Side-chain changes in a minibinder against cyanophage Pam3 gp18

A methionine on a target strand lay beneath the binder's first helix, in a hydrophobic patch bordered by polar loops. The target was the cyanophage baseplate Pam3 plug gp18 domain-containing protein, and the binder had 64 residues in three helices. All structures and binding outcomes were computed, and none was measured at the bench.

Target sequence: MAQYLKIDLVEKYNNSYSVILEEVEYRIEIKYNRRNDGWYLSFYDPQTYDLDADDNSDSMILGGKKLMPNQNILWRSNDDRLPTGVLAPMDTTRSENPAPVSLDNLGTSKQYELIYFTRQQVIDSQDG

Starting binder, the first baseline: SKEAALIYLRAAQILLSEREPQSEEERERVERAYSQLWALIQRIPSVDNVEELEREQREVMRNN

Co-folded model of the target and the binder:
């Protein structure tokens, strides 16, 4: 049983799909921005998200969070529809000064993997 | 696994970074815990058994 959830990229630039986090379904978008060589993640309400629409701002819960090394994109979000855990691009190397998250280093078996874990999973590890 | 050990050690560091210390003493404890977790990360290639790292991680977080 996996102790945390890995969220894979399935397309080179624009990813849109459903995930289940702590028994709640979300629509997420993970999109690459060529201007700054960065990845951005957004959360949407799946019940109002329209696959055929060009604009889903009405269903957006959290928009345009830049993926930063080992940083929780949910931190300081005050919307109680969001999950309470941590969602972060986690550095799979032991680098102290990691490179920015960019086009070629995010994804399965790359330097950064997008990982979700609950605070309880970390607390349980600590209480042993 | 060593991969899982790294992920959980970095996860603990993330949780430490989200704390809002209420005193300089608490801030110093959090910074020390962060550094101790970093030292454990650097030991990952050297250990035969990651369970010892998991035990030390629990001790670091329990004390802070």
């Amino acid at each position: 049983m996996a102790q945390y959830l890995k969220i894979d990229l399935v397309e080179k630039y624009n990813n849109s799909y459903s995930v289940i986090l702590e028994e709640v379904e979300y629509r997420i978008e993970i999109k690459y921005n060529r201007r700054n060589d960065g990845w951005y993640l957004s959360f949407y309400d799946p019940q109002t998200y329209d696959l055929d629409a060009d604009d889903n701002s009405d269903s957006m819960i959290l928009g345009g969070k830049k993926l930063m090394p080992n940083q929780n994109i949910l931190w300081r979000s005050n919307d109680d529809r969001l999950p309470t855990g941590v969602l972060a691009p986690m550095d799979t190397t032991r680098s102290e000064n990691p490179a920015p998250v960019s086009l070629d280093n995010l994804g399965t078996s790359k330097q950064y993997e997008l990982i979700y874990f609950t605070r309880q999973q970390v607390i349980d590890s600590q209480d042993g | 696994s060593k991969e899982a050990a790294l992920i959980y050690l970095r996860a603990a560091q993330i949780l430490l970074s989200e704390r809002e210390p209420q005193s300089e003493e608490e801030r110093e404890r959090v910074e020390r815990a962060y550094s101790q977790l970093w030292a454990l990360i650097q030991r990952i290639p050297s250990v035969d058994n990651v369970e010892e790292l998991e035990r030390e991680q629990r001790e670091v977080m329990r004390n802070n």

Candidate 1 carried I7F, L15V and Q57L. In helix 1, I7 touched target Y4, M90 and I115, and L15 touched target R119 and V122. Q57 in helix 3 grazed target S125. What these changes did, basically, was boost predicted binding, and the candidate became the baseline. F7 kept the old partners and added target T92, E113 and F117, V15 met target V122 and I123, and L57 had no lasting contact. The ring probably filled the patch better, though its effect was not isolated.

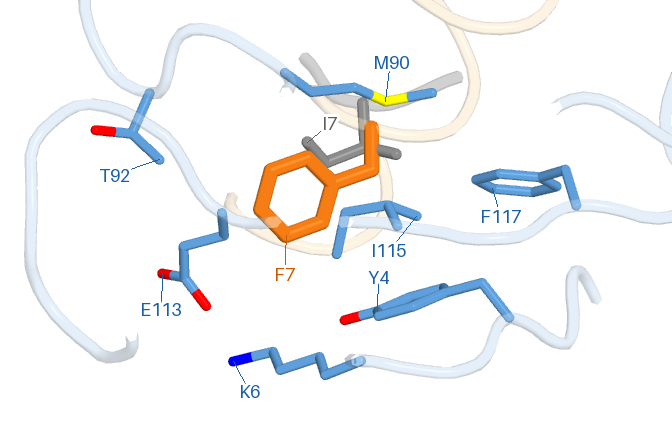
I7F, with the old side chain gray and the new one orange, among target Y4, M90, I115 and F117 in blue. Only one of the repeated predictions is pictured each time, with dashes for its possible hydrogen bonds; only those that persist from model to model count as bonds in the text.

Candidate 2 combined Y8M, E18S and M61N. In helix 1, Y8 touched target A2, F117 and V122 and hydrogen-bonded to the target Q121 backbone. E18 hydrogen-bonded to target N72, lay against W75 and formed a salt bridge with R119. M61 in helix 3 brushed target V122 and S125. All told, the variant was predicted to bind far more weakly. It could not be placed reliably, so no contacts could explain the drop.

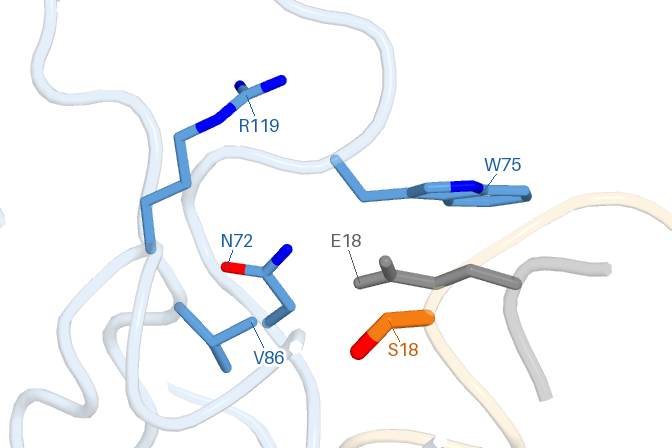
E18S beside target N72, W75, V86 and R119.

Candidate 3 had R10Q, S17T and P45T. R10 in helix 1 touched target N70, M90 and D91 and hydrogen-bonded to the D91 and T93 backbone. S17 grazed target W75, and P45 in helix 2 rested against target R94. Introducing these changes lowered the predicted affinity. Q10 hydrogen-bonded to target N70 and D91 but no longer T93, and T45 only skimmed target R94. Either loss may have mattered.

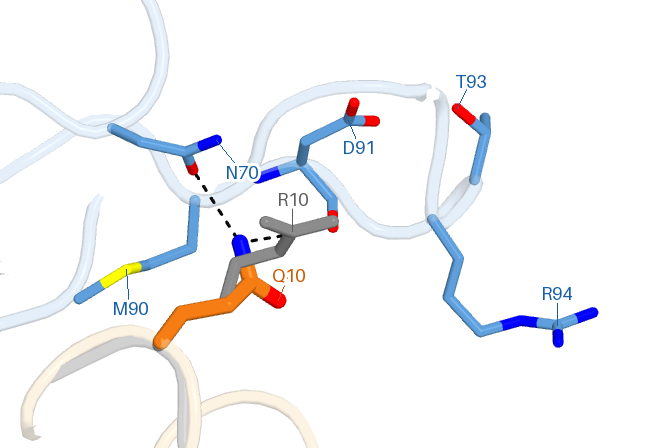
R10Q beside target N70, M90, D91 and T93.

Candidate 4 carried Y8F, S17E and Q22N. Y8 had its hydrogen bond to target Q121, S17 lightly touched target W75, and Q22, in a loop, had no stable partner. With these included, the binder was expected to underperform the baseline. F8 kept the ring contacts without the hydrogen bond, and E17 brushed target N70. The missing hydroxyl could not be separated from the added charge or the loop change.

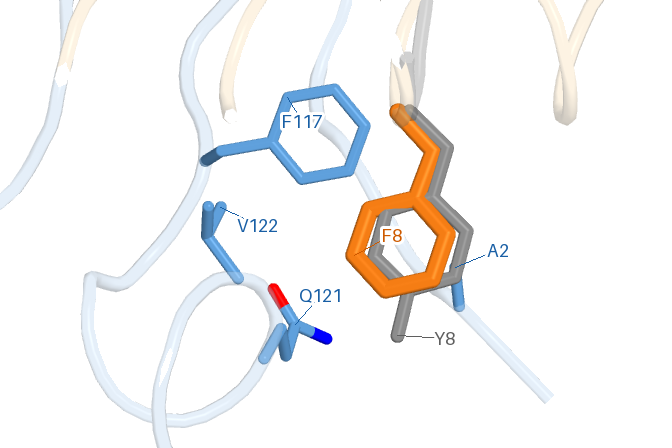
Y8F among target A2, F117, Q121 and V122.

Candidate 5 combined Y8K, A12V and E18S. Y8 lay against target F117, A12 grazed target V122, and E18 engaged target N72, W75 and R119. The basic effect was to reduce predicted binding sharply. The pose shifted, K8 found no stable partner, V12 brushed target S125, and S18 only skimmed target N72 and W75. Losing both an aromatic ring and a salt bridge plausibly unseated helix 1.

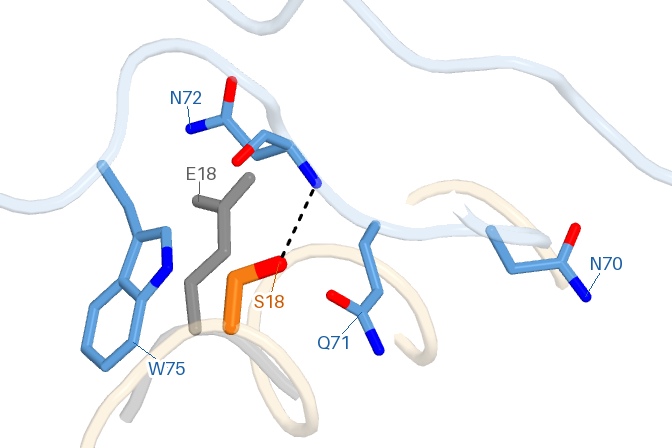
E18S near target N70, N72 and W75, with the old binder laid onto the new pose.

Candidate 6 had L6H, A11G and I14M, all in helix 1. L6 touched target T92, A11 target F117, and I14 target N70 and V86. Overall, the variant bound far more weakly in the prediction. No dependable pose emerged. Glycine might have loosened the helix, but no contacts were available to show the cause.

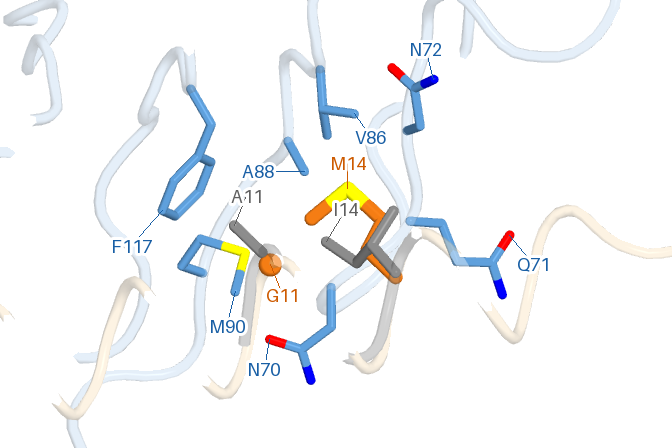
I14M and A11G near target N70, V86, M90 and F117.

Candidate 7 carried E3D, I14L and E20Q. E3, early in helix 1, paired with target K6 but sat near the like-charged target E113. I14 touched target N70 and V86, and E20, in a loop, paired with target R76. Introducing the three greatly lowered the computed affinity. Both salt bridges disappeared, and L14 kept target V86 but traded N70 for Q71 and N72. The lost charge pairs or leucine's different branching could have been responsible.

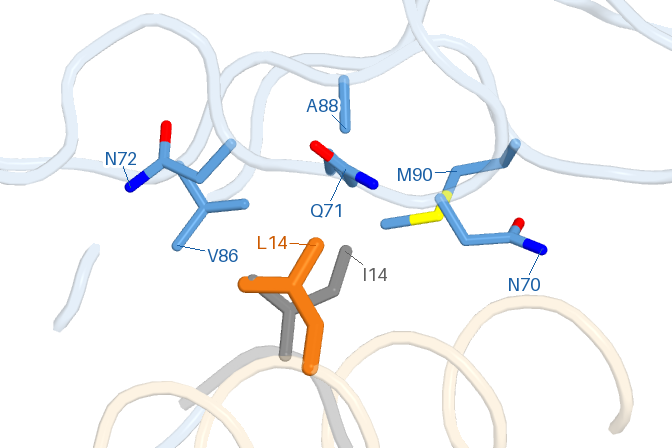
I14L among target N70, Q71, N72 and V86.

Candidate 8 combined Y8F, R10Y and E31R, still on the candidate 1 baseline. Y8 and R10 hydrogen-bonded to the target backbone around Q121 and D91 respectively, while E31 in helix 2 had no lasting contact. With these included, the binder was predicted to outbind the baseline, and all three were kept. Y10 lay against target N70, M90 and D91 and retained the D91 backbone bond. F8 touched target F117, Q121, V122 and S125, and R31 remained unpaired. Since Y8F had also appeared in a weaker candidate, the ring at position 10 seemed the likelier contributor.

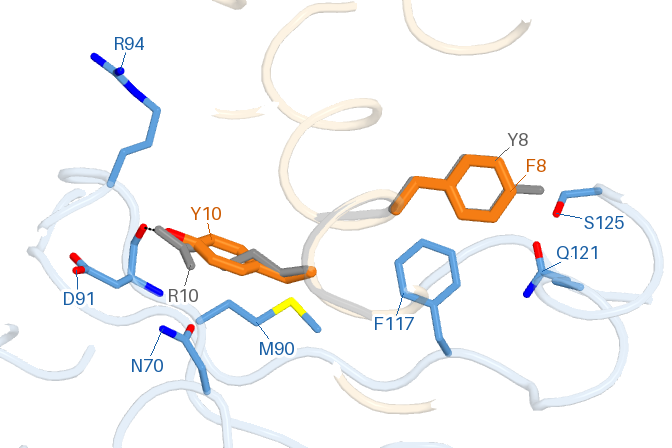
R10Y and Y8F with target N70, M90, D91, F117 and Q121.

Candidate 9 had E18I and W38K. E18 engaged target N72, W75 and R119, and W38 in helix 2 covered target S95 and E96. What the pair did was cut predicted binding steeply. The complex was too uncertain to read, although isoleucine could not have supplied glutamate's hydrogen bond or salt bridge.

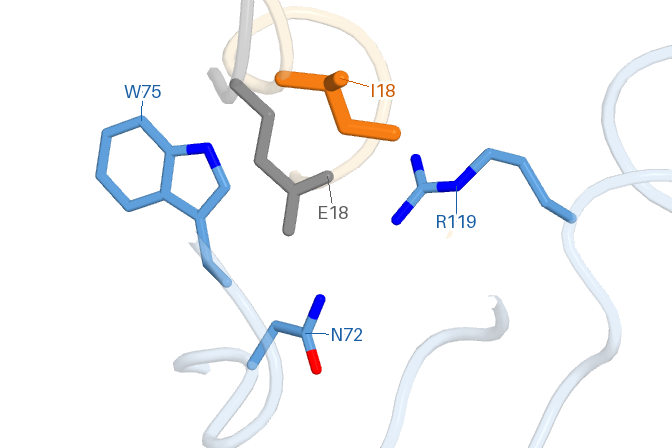
E18I near target N72, W75 and R119, with the variant laid onto the earlier design's pose.

Candidate 10 carried F7P, F8L and I14S. F7 covered the patch around target M90, F8 spanned target F117 to S125, and I14 touched target N70 and V86. All told, the variant was modelled as binding far more weakly. P7 lost target M90, T92 and E113, L8 kept only target F117, and S14 exchanged its contacts for a hydrogen bond to the target N72 backbone. Poorer hydrophobic coverage was the likely cost, and proline may also have distorted the helix.

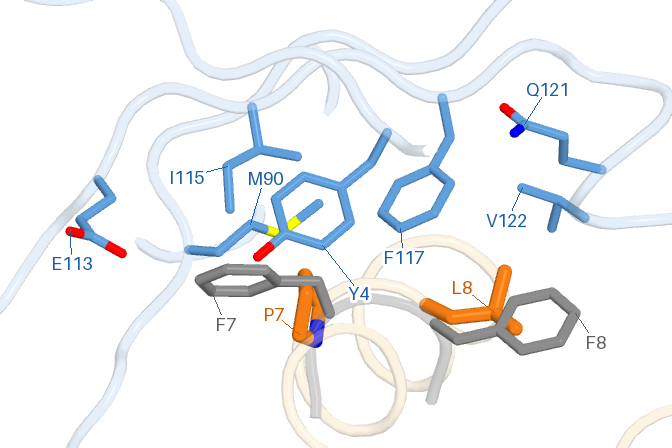
F7P and F8L among target Y4, M90, I115, F117 and V122.

Candidate 11 combined Y10R, W38M and V47S. Y10 touched target N70, M90 and D91, W38 touched target S95 and E96, and V47, in a loop, had no stable partner. Introducing them lowered the predicted affinity. R10 hydrogen-bonded to the target backbone at D91 and S95 but left M90, and M38 reached only target E96. Broad rings seemed to suit this region better than flexible chains, though neither change was tested alone.

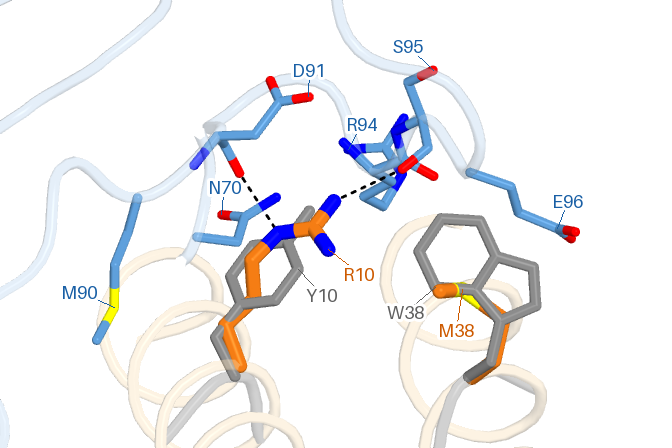
Y10R and W38M with target N70, M90, D91, S95 and E96.

Candidate 12 had E3R and F7L. E3 hydrogen-bonded to target Y4 and paired with target K6 near E113, and F7 covered the hydrophobic patch. As long as both were included, the binder was expected to fall far short of the baseline. R3 paired with target E113 but approached the positive target K6, swapping one repulsion for another. L7 lost target T92 and E113, which again suggested that the patch favored a ring.

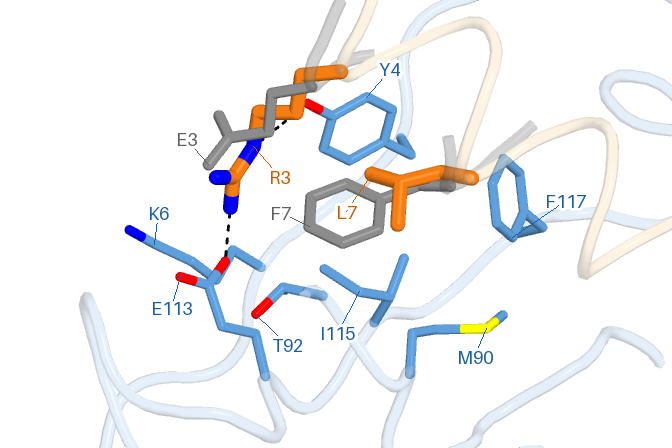
F7L and E3R with target Y4, K6, M90, T92 and E113.

Candidate 13 carried E3D and L16V. E3 sat among target Y4, K6 and E113, while L16 in helix 1 had no lasting contact. What the changes did, basically, was boost predicted binding, giving a new baseline. D3 only grazed target Y4, V16 found no partner, and binder E20 lost its salt bridge to target R76. Withdrawing from target E113 may have eased repulsion, but the contacts did not clearly explain the gain. Candidate 7 had lost the same salt bridges, which made I14L the likelier cause of its drop.

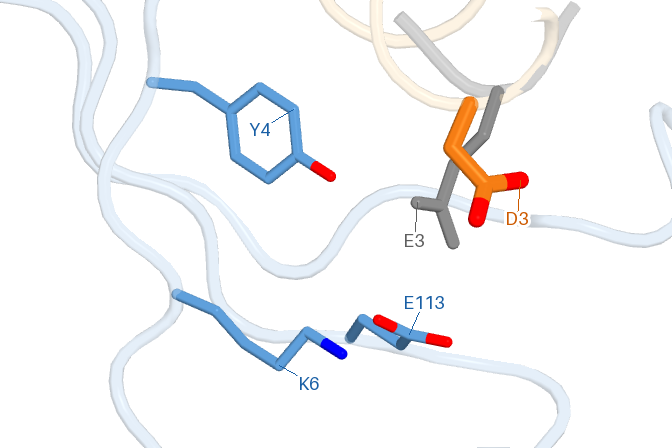
E3D beside target Y4, K6 and E113.

Candidate 14 combined A4H and E18S. A4 in helix 1 sat against target Y4, and E18 engaged target N72, W75 and R119. Taken together, the changes gave much weaker predicted binding. No trustworthy pose resulted. Histidine may have crowded target Y4, and serine was probably too short to replace glutamate, besides lacking its charge.

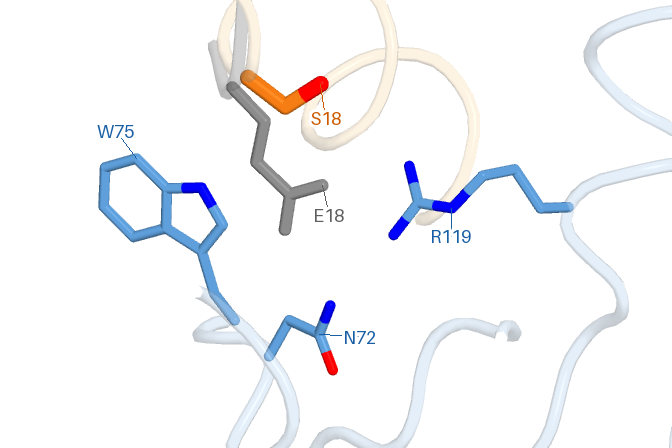
E18S near target N72, W75 and R119, with the variant laid onto the earlier design's pose.

Candidate 15 had E51Y and M61N, both in helix 3. E51 had no stable partner, and M61 touched target Q126. Introducing the pair lowered the computed affinity. Y51 made no lasting contact and N61 still met target Q126. Binder W38 lost target R94 and binder R58 lost target S125, but helix 1 gained contacts, so the cause remained unclear.

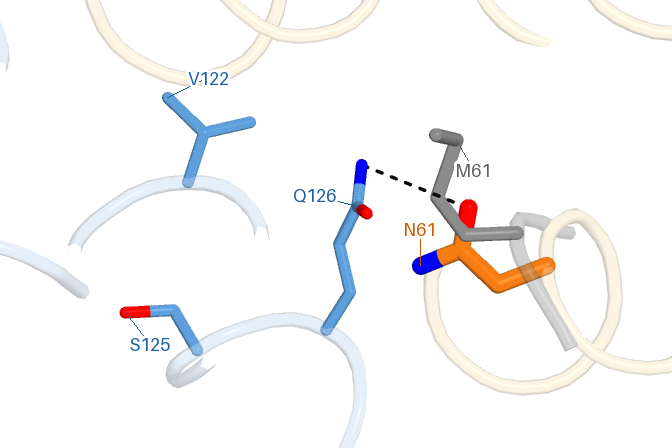
M61N near target V122, S125 and Q126.

Candidate 16 carried I14W, E54I and R58T. I14 touched target N70 and V86. In helix 3, E54 brushed target M1 and A2, and R58 rested against target S125. With these included, the binder was predicted to underperform the baseline by a wide margin. Its placement was uncertain, so crowding by the bulky tryptophan was only a guess.

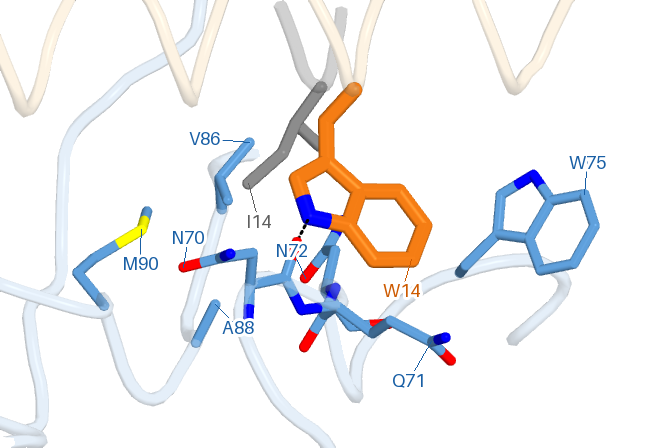
I14W among target N70, N72, W75 and V86.

Candidate 13 was the best design overall, with a confidently modelled interface and far better predicted binding than the start. It carried E3D, I7F, Y8F, R10Y, L15V, L16V, E31R and Q57L.

Final binder: SKDAALFFLYAAQIVVSEREPQSEEERERVRRAYSQLWALIQRIPSVDNVEELERELREVMRNN

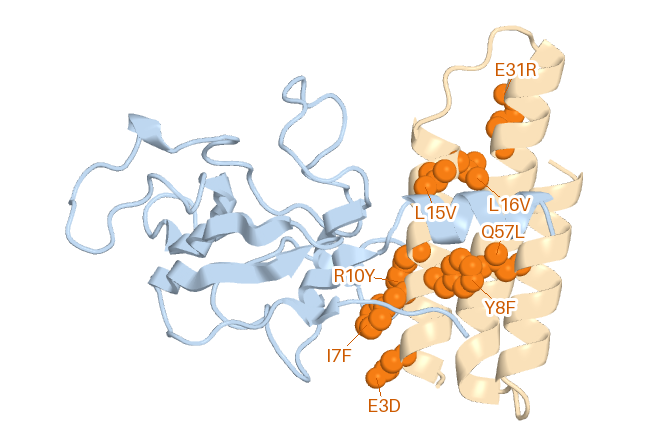
The final complex, with the target pale blue, the binder pale orange and side chains that differ from the start as orange spheres.

Because changes always came in groups, the preferences at single positions remained inferences. The predictions favored an interface carried by binder helix 1, with aromatic rings at position 7 over target Y4, M90 and I115, at position 8 against target F117 and V122, and at position 10 beside target N70, M90 and D91. They also favored small alanines at 4 and 11, isoleucine at 14 against target V86, and glutamate at 18 for target N72, W75 and R119. Binder W38 and P45 gave support along the target R94 loop, as did binder R58 and M61 at target S125 and Q126, while a salt bridge from position 3 appeared dispensable. The predictions disfavored variants that removed the rings, reshaped I14, replaced E18, or put proline or glycine into helix 1.